User: The target is a helicase-associated domain-containing protein from Rhizobium leguminosarum.

Target sequence: MSDVPDFSEDELAAVREFANRRYVRGADKWVPKLVHLQLWDEARGKLNARGQRIEAVVVGSHDGSQAEISAIGRWIWGKQTREQRIALEQELLDLKLGWVCEKGGVDLNARGQMLLHGLHMSTR

Starting binder: SLLESLKEQALDNLDFALFLIDAYAADDPEFKKIFKRLKKIYREVEEAEDKEFLREAKRLAKRVKVKVYRKFGLFPESFIKTLNVND

Here is the predicted structure of the unmutated complex.
């Protein structure tokens, strides 16, 4: 059952900036703004329940480009030949969602992992 | 450079592991200890010039991620087994 409460532009912006930086350095500088907006759980050092609901709105499939979501989806659930896997790895690199491992292959970077987490959790 | 790349990768993986603990395991006594350890390692990584230390920090962060995923049932085991935690 879909329920989309009205969130203020300030709340959306603050959570968006935090979520976009959570998997890279710099997210912690947004914590004071989240505290001010009453979106932060200081005892646990994370977004509170309202903050997490806003995060679900801003991080879901709508925040990733269609190309990003397609690549991540195939990475999680796709069955690929070796050649298709190599092409997908290059696609992730081109989208700046991954980096090359020293022993070969591609790992997701922070943004790639954020999209993977959001996309997979949204399908639970 | 390789050193800069390894440092970025280690810091990114540490940040993500810390996020997962905070989001899903904040009240778990074992993960509270791991959280403190990872925060200390994060500071050490910021100043490190030892490539092998950076590689080990990255591997540790990835193993913590998997531990959270498994303990809290966040992903199917078939997916978790695809993750490369040794590189």
């Amino acid at each position: 059952m879909s329920d989309v409460p009205d969130f203020s532009e300030d709340e959306l912006a603050a959570v968006r900036e935090f979520a976009n930086r959570r998997y890279v350095r710099g997210a912690d500088k947004w914590v004071p703004k989240l505290v001010h907006l009453q979106l932060w759980d200081e005892a646990r050092g994370k977004l509170n329940a309202r903050g997490q609901r806003i995060e679900a709105v801003v991080v879901g499939s709508h925040d990733g480009s269609q190309a990003e979501i397609s690549a991540i989806g195939r990475w999680i659930w796709g069955k690929q030949t070796r050649e298709q896997r190599i092409a997908l790895e290059q696609e992730l690199l081109d989208l700046k969602l991954g980096w090359v491992c020293e022993k070969g292959g591609v790992d997701l970077n922070a943004r790639g992992q954020m999209l993977l987490h959001g996309l997979h959790m949204s399908t639970r | 450079s390789l050193l800069e790349s390894l440092k970025e990768q280690a810091l990114d993986n540490l940040d993500f592991a810390l996020f997962l603990i905070d989001a899903y395991a904040a009240d778990d006594p074992e993960f509270k200890k791991i959280f403190k350890r990872l925060k200390k390692i994060y500071r050490e990584v910021e100043e490190a010039e030892d490539k092998e230390f950076l590689r080990e920090a990255k591997r540790l962060a990835k193993r913590v991620k998997v531990k959270v995923y498994r303990k809290f049932g966040l992903f199917p085991e078939s997916f978790i087994k695809t993750l490369n935690v040794n590189d």

Model: Every structure and effect here is predicted, and none comes from binding measurements.

User: The first trial is Phe19→Trp + Phe75→Tyr, in a binder with no reliably placed contacts. Is the variant predicted to bind more strongly or more weakly?

Model: Far more strongly, and it becomes the incumbent. Trp19, in the binder's first helix, packs against target Met114 and His117. Tyr75, in a loop, meets target Leu116, His117 and His120, hydrogen-bonding to His117. The larger ring and added hydroxyl may both help anchor this target helix.

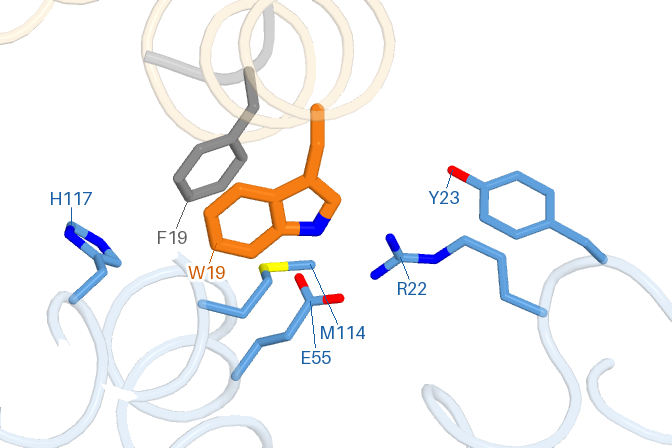
Phe19→Trp near target Met114 and His117, with the old side chain gray, the new orange and target residues blue. Throughout, dashed lines are the polar contacts of just the one model drawn; some don't hold up in repeat predictions, and the text doesn't count them.

User: Binder Phe16 rests on target Gln113 and Met114, and Asp27 forms a salt bridge with target Arg44. Does Phe16→Glu + Asp27→Ser enhance predicted affinity?

Model: No, it is greatly diminished, with no dependable docking. Burying a charge and losing the bridge could both contribute.

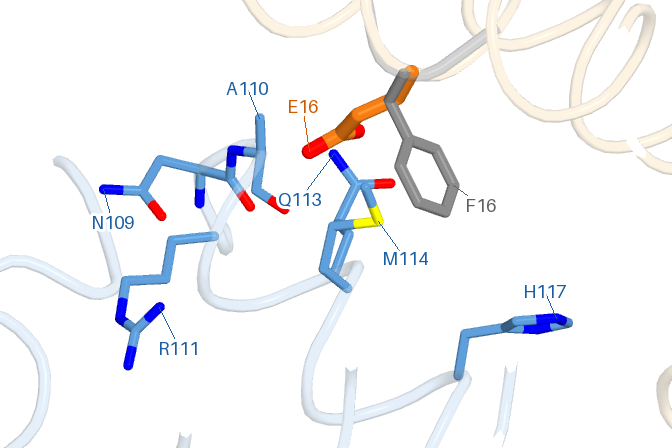
Phe16→Glu overlaid on the earlier pose, near target Gln113 and Met114.

User: With Phe16→His alone, at that same contact, does the modelled binder become less sticky?

Model: Yes, far less, and its placement is uncertain. A smaller, polar ring probably cannot replace phenylalanine's hydrophobic packing, which fits the glutamate result too.

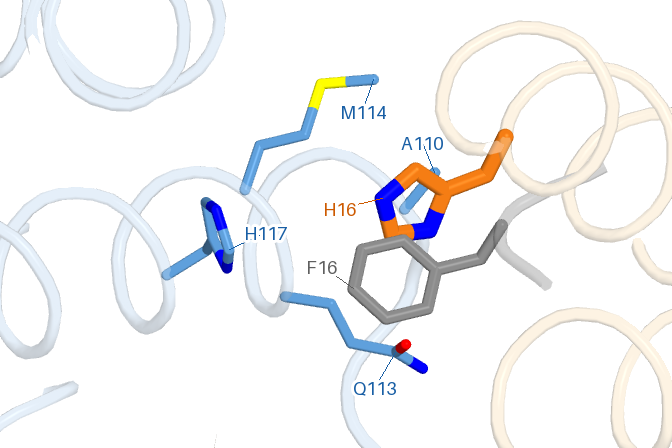
Phe16→His beside target Gln113 and Met114.

User: In the binder's third helix, Arg55 pairs with target Glu102 and Lys65 hydrogen-bonds to target Gln113. Is Arg55→Pro + Lys65→Ala predicted to be deleterious?

Model: Yes, severely, leaving no credible pose. Both polar links are removed, and proline may also distort the helix.

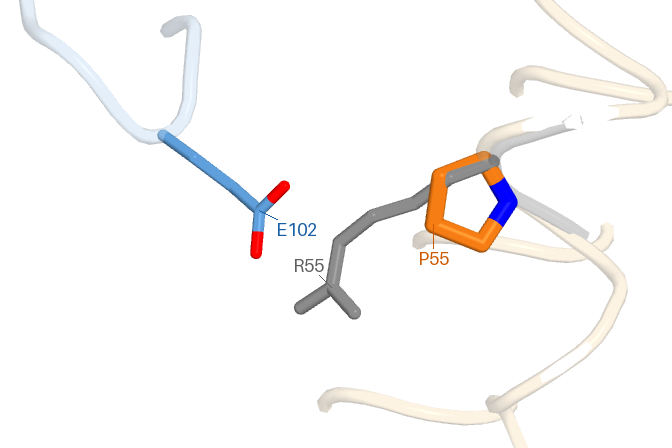
Arg55→Pro overlaid on the earlier pose, near target Glu102.

User: Arg55→His + Tyr75→Gln alters that Glu102 partner and the ring on target Leu116, His117 and His120. Does it impair predicted binding?

Model: Yes, badly, and no convincing complex forms. Histidine is short and mostly uncharged, while glutamine lacks an aromatic face, so either could be responsible.

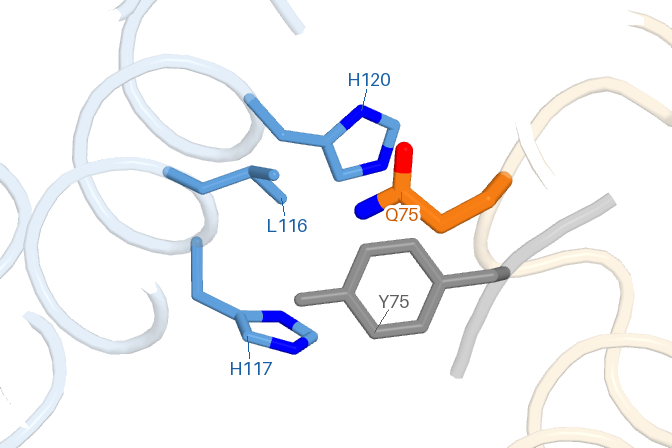
Tyr75→Gln near target Leu116, His117 and His120.

User: Binder Gln9 lies against Trp99 on a target strand. Is Gln9→Leu a stronger or weaker binder in the predictions?

Model: Much weaker, without a trustworthy pose. Leucine might seem suited to tryptophan, but this position apparently needs glutamine's polar amide.

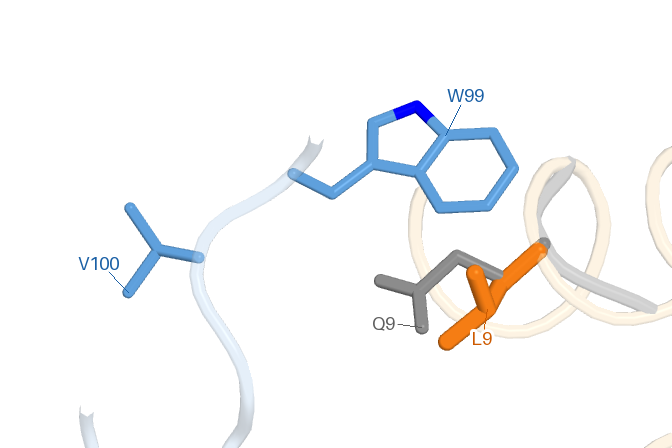
Gln9→Leu overlaid on the earlier pose, near target Trp99 and Val100.

User: Binder Tyr24 and Tyr75 both pack against and hydrogen-bond to target His117. Does Tyr24→Met + Tyr75→Trp enhance computed affinity?

Model: No, it falls sharply. The binder shifts: Met24 only grazes His117, and Trp75 contacts target His120 and Met121. Binder Tyr69 takes up His117, apparently a poor substitute for the original pair.

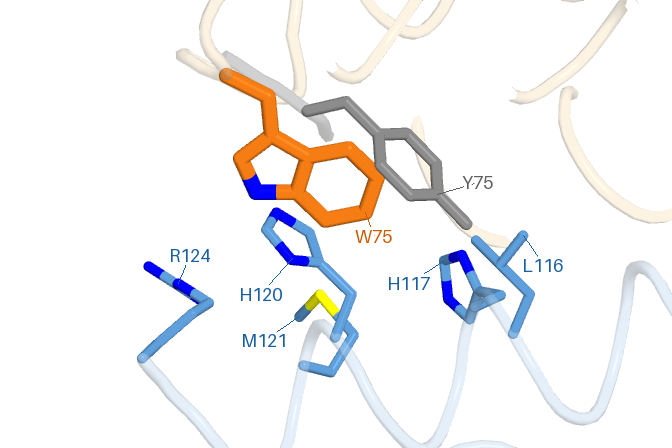
Tyr75→Trp among target His117, His120 and Met121.

User: Binder Asn13 skims target Trp99 and Gln113. With Asn13→Leu + Tyr75→Phe, which removes the hydroxyl bonded to His117, is the binder predicted to be less sticky?

Model: Yes, less sticky. Leu13 packs on Trp99, and Phe75 keeps target Leu116 and His120 but loses His117. Binder Leu2 also leaves target Glu102. The hydroxyl probably matters, though it is not tested alone.

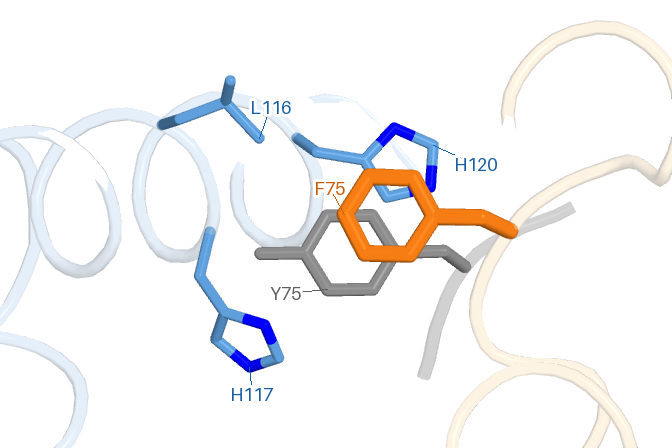
Tyr75→Phe beside target Leu116, His117 and His120.

User: Binder Asp12 touches target Trp99 and Ala110, hydrogen-bonding to the latter's backbone. Is Asp12→Gly deleterious in the model?

Model: No, it is advantageous, and becomes the incumbent. Gly12 makes little contact, but binder Gln9 now hydrogen-bonds to the target's Val100 backbone, Asn13 to target Gln113, and Asp22 touches target Lys46. Removing the side chain may let the helix seat better.

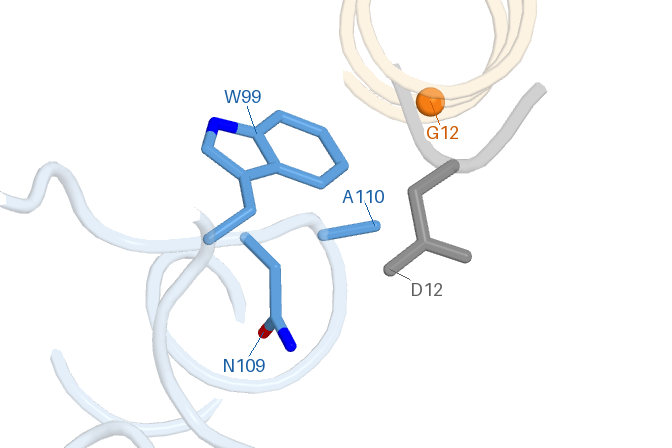
Asp12→Gly near target Trp99 and Ala110.

User: Asn86, in the binder's tail, has no lasting target contact. Does Asn86→Phe impair predicted binding?

Model: Yes, it does. Phe86 reaches target Trp75, and new packing appears at target Tyr23 and Val24, but binder Asp22 loses a salt bridge to target Lys46. The contacts do not clearly explain the net loss.

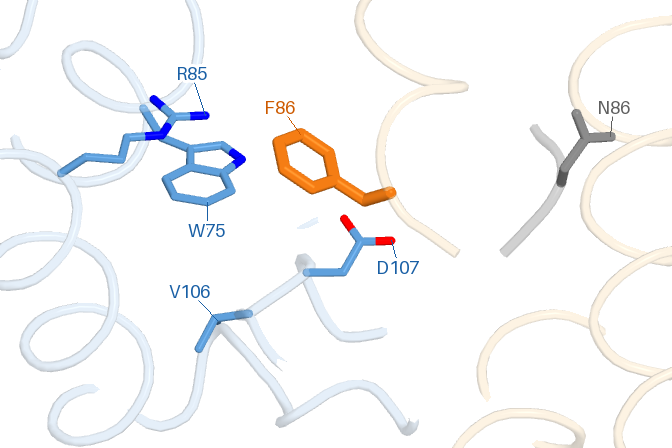
Asn86→Phe near target Trp75, with the old binder overlaid on the new pose.

User: Tyr24→Leu + Arg55→Ala replaces partners of target His117 and Glu102. Is predicted binding stronger or weaker?

Model: Far weaker, with no reliable docking. Neither replacement can make its predecessor's polar link, a likely cost, though their shares cannot be separated.

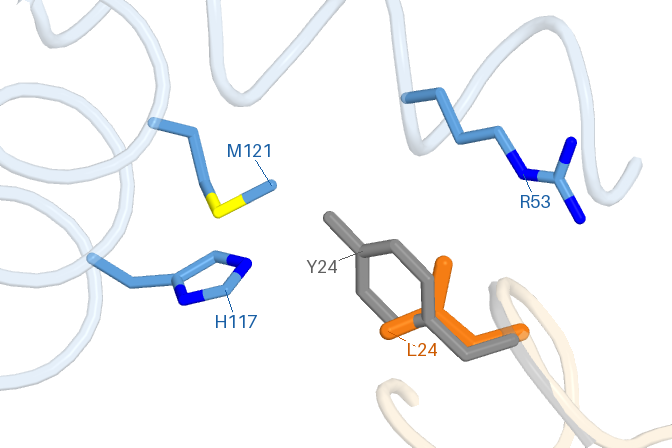
Tyr24→Leu overlaid on the earlier pose, near target His117.

User: Binder Glu8 packs against target Trp99, and Leu20 brushes target His117. Does Glu8→Gly + Leu20→Tyr enhance modelled affinity?

Model: No, it drops steeply. Both new residues make only faint contact, and the binder moves, breaking its Asn13, Trp19 and Tyr24 links to target Gln113, Met114 and His117 respectively. Tyrosine may crowd the site while glycine gives up packing.

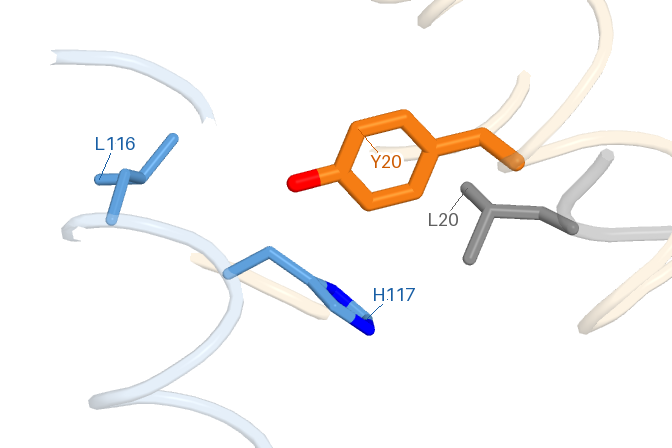
Leu20→Tyr near target Leu116 and His117.

User: Binder Ala23 lightly touches target Ala49 and Gln52, and loop residue Gly73 grazes target Arg124. Does Ala23→Leu + Gly73→Gln make it less sticky in the predictions?

Model: No, stickier, and this becomes the incumbent. Leu23 packs against Gln52, while Gln73 still hardly reaches Arg124. Leucine plausibly fills spare room, but is not tested alone. The gain comes despite lost contacts with target Lys46, Glu55 and Ile76.

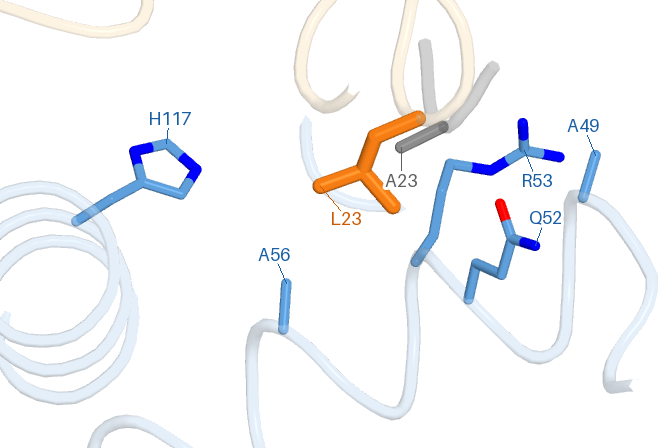
Ala23→Leu near target Ala49, Gln52 and Arg53.

User: Glu8→Ile + Leu20→Lys revisits the positions beside target Trp99 and His117. Is it predicted to be deleterious?

Model: Yes, strongly, with no settled pose. Lysine may bring charge into a snug space, or isoleucine may fit Trp99 poorly.

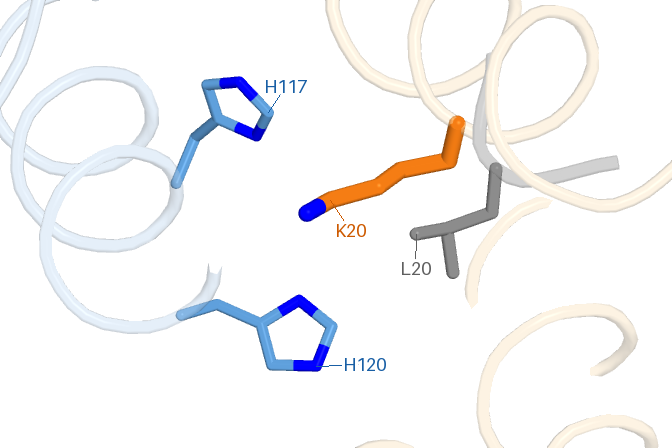
Leu20→Lys near target His117 and His120.

User: Binder Leu6 just reaches target Glu102, and Glu8 still lies on Trp99. Does Leu6→Gln + Glu8→Arg impair computed binding?

Model: Yes, it is impaired. Gln6 hydrogen-bonds to Glu102, but Arg8 scarcely meets Trp99 and binder Leu2 loses Glu102. The lost packing seems to outweigh the new bond.

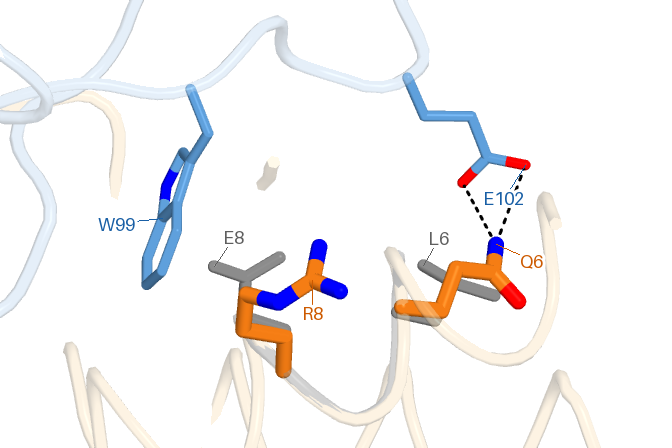
Leu6→Gln + Glu8→Arg near target Trp99 and Glu102, with the old binder overlaid on the new pose.

User: Binder Asp22 and Pro76 have only glancing contact with target Gln52 and His120 respectively. Is Asp22→Gln + Pro76→His predicted to be stronger or weaker?

Model: Much weaker. Gln22 packs against target Tyr23, and His76 makes a backbone hydrogen bond to His120, but the pose shifts and binder Tyr75 loses its Leu116 packing and His117 bond. Proline may have been holding that loop in shape.

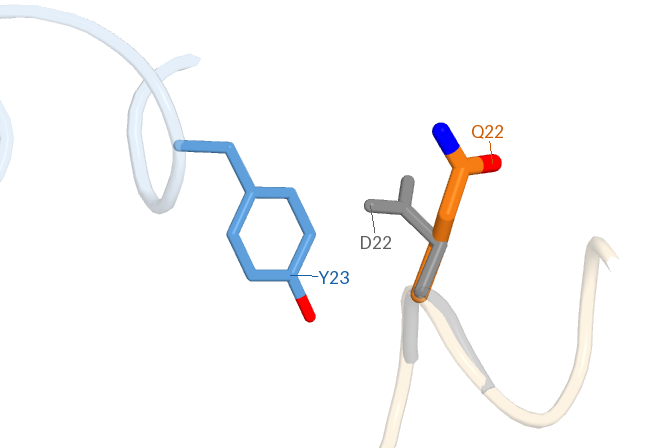
Asp22→Gln near target Tyr23, with the old binder overlaid on the new pose.

User: Which design is best overall, and what does this target want?

Model: The best carries Asp12→Gly + Phe19→Trp + Ala23→Leu + Gly73→Gln + Phe75→Tyr. It has a confidently modelled interface and is predicted to bind far better than the start.

Final binder: SLLESLKEQALGNLDFALWLIDLYAADDPEFKKIFKRLKKIYREVEEAEDKEFLREAKRLAKRVKVKVYRKFQLYPESFIKTLNVND

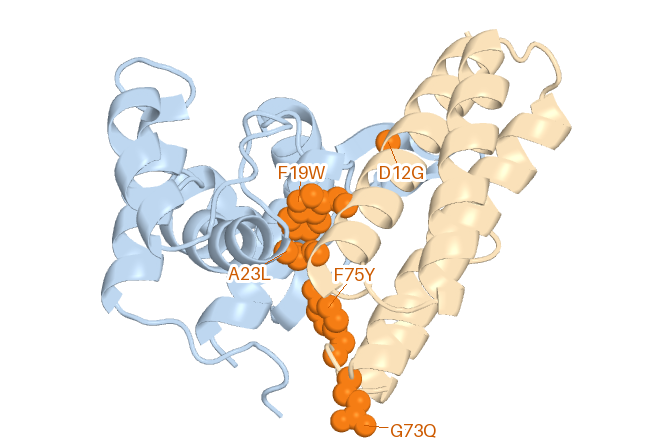
The final complex, target pale blue and binder pale orange, with side chains that differ from the start as orange spheres.

The predictions favor aromatic side chains along the target helix from Gln113 to His120: binder Phe16 and Trp19 against Met114, and Tyr24 and Tyr75 both packing on and hydrogen-bonding to His117. Beside target Trp99, they favor binder Glu8, a polar Gln9 and glycine over aspartate at 12, with Leu23 farther along against target Gln52.

Binder Asn13 and Lys65 hydrogen-bond to target Gln113. Salt bridges join binder Arg55, Lys62 and Asp87 to target Glu102, Asp107 and Lys103, though the last two are untested.

The predictions argue against polar replacements at binder position 16, leucine at 9 and phenylalanine at 86. On evidence from paired changes only, they also discourage bulk or charge at 20 and replacing Glu8, Arg55, Pro76 or either His117-binding tyrosine. New contacts that displace these anchors bring no predicted gain.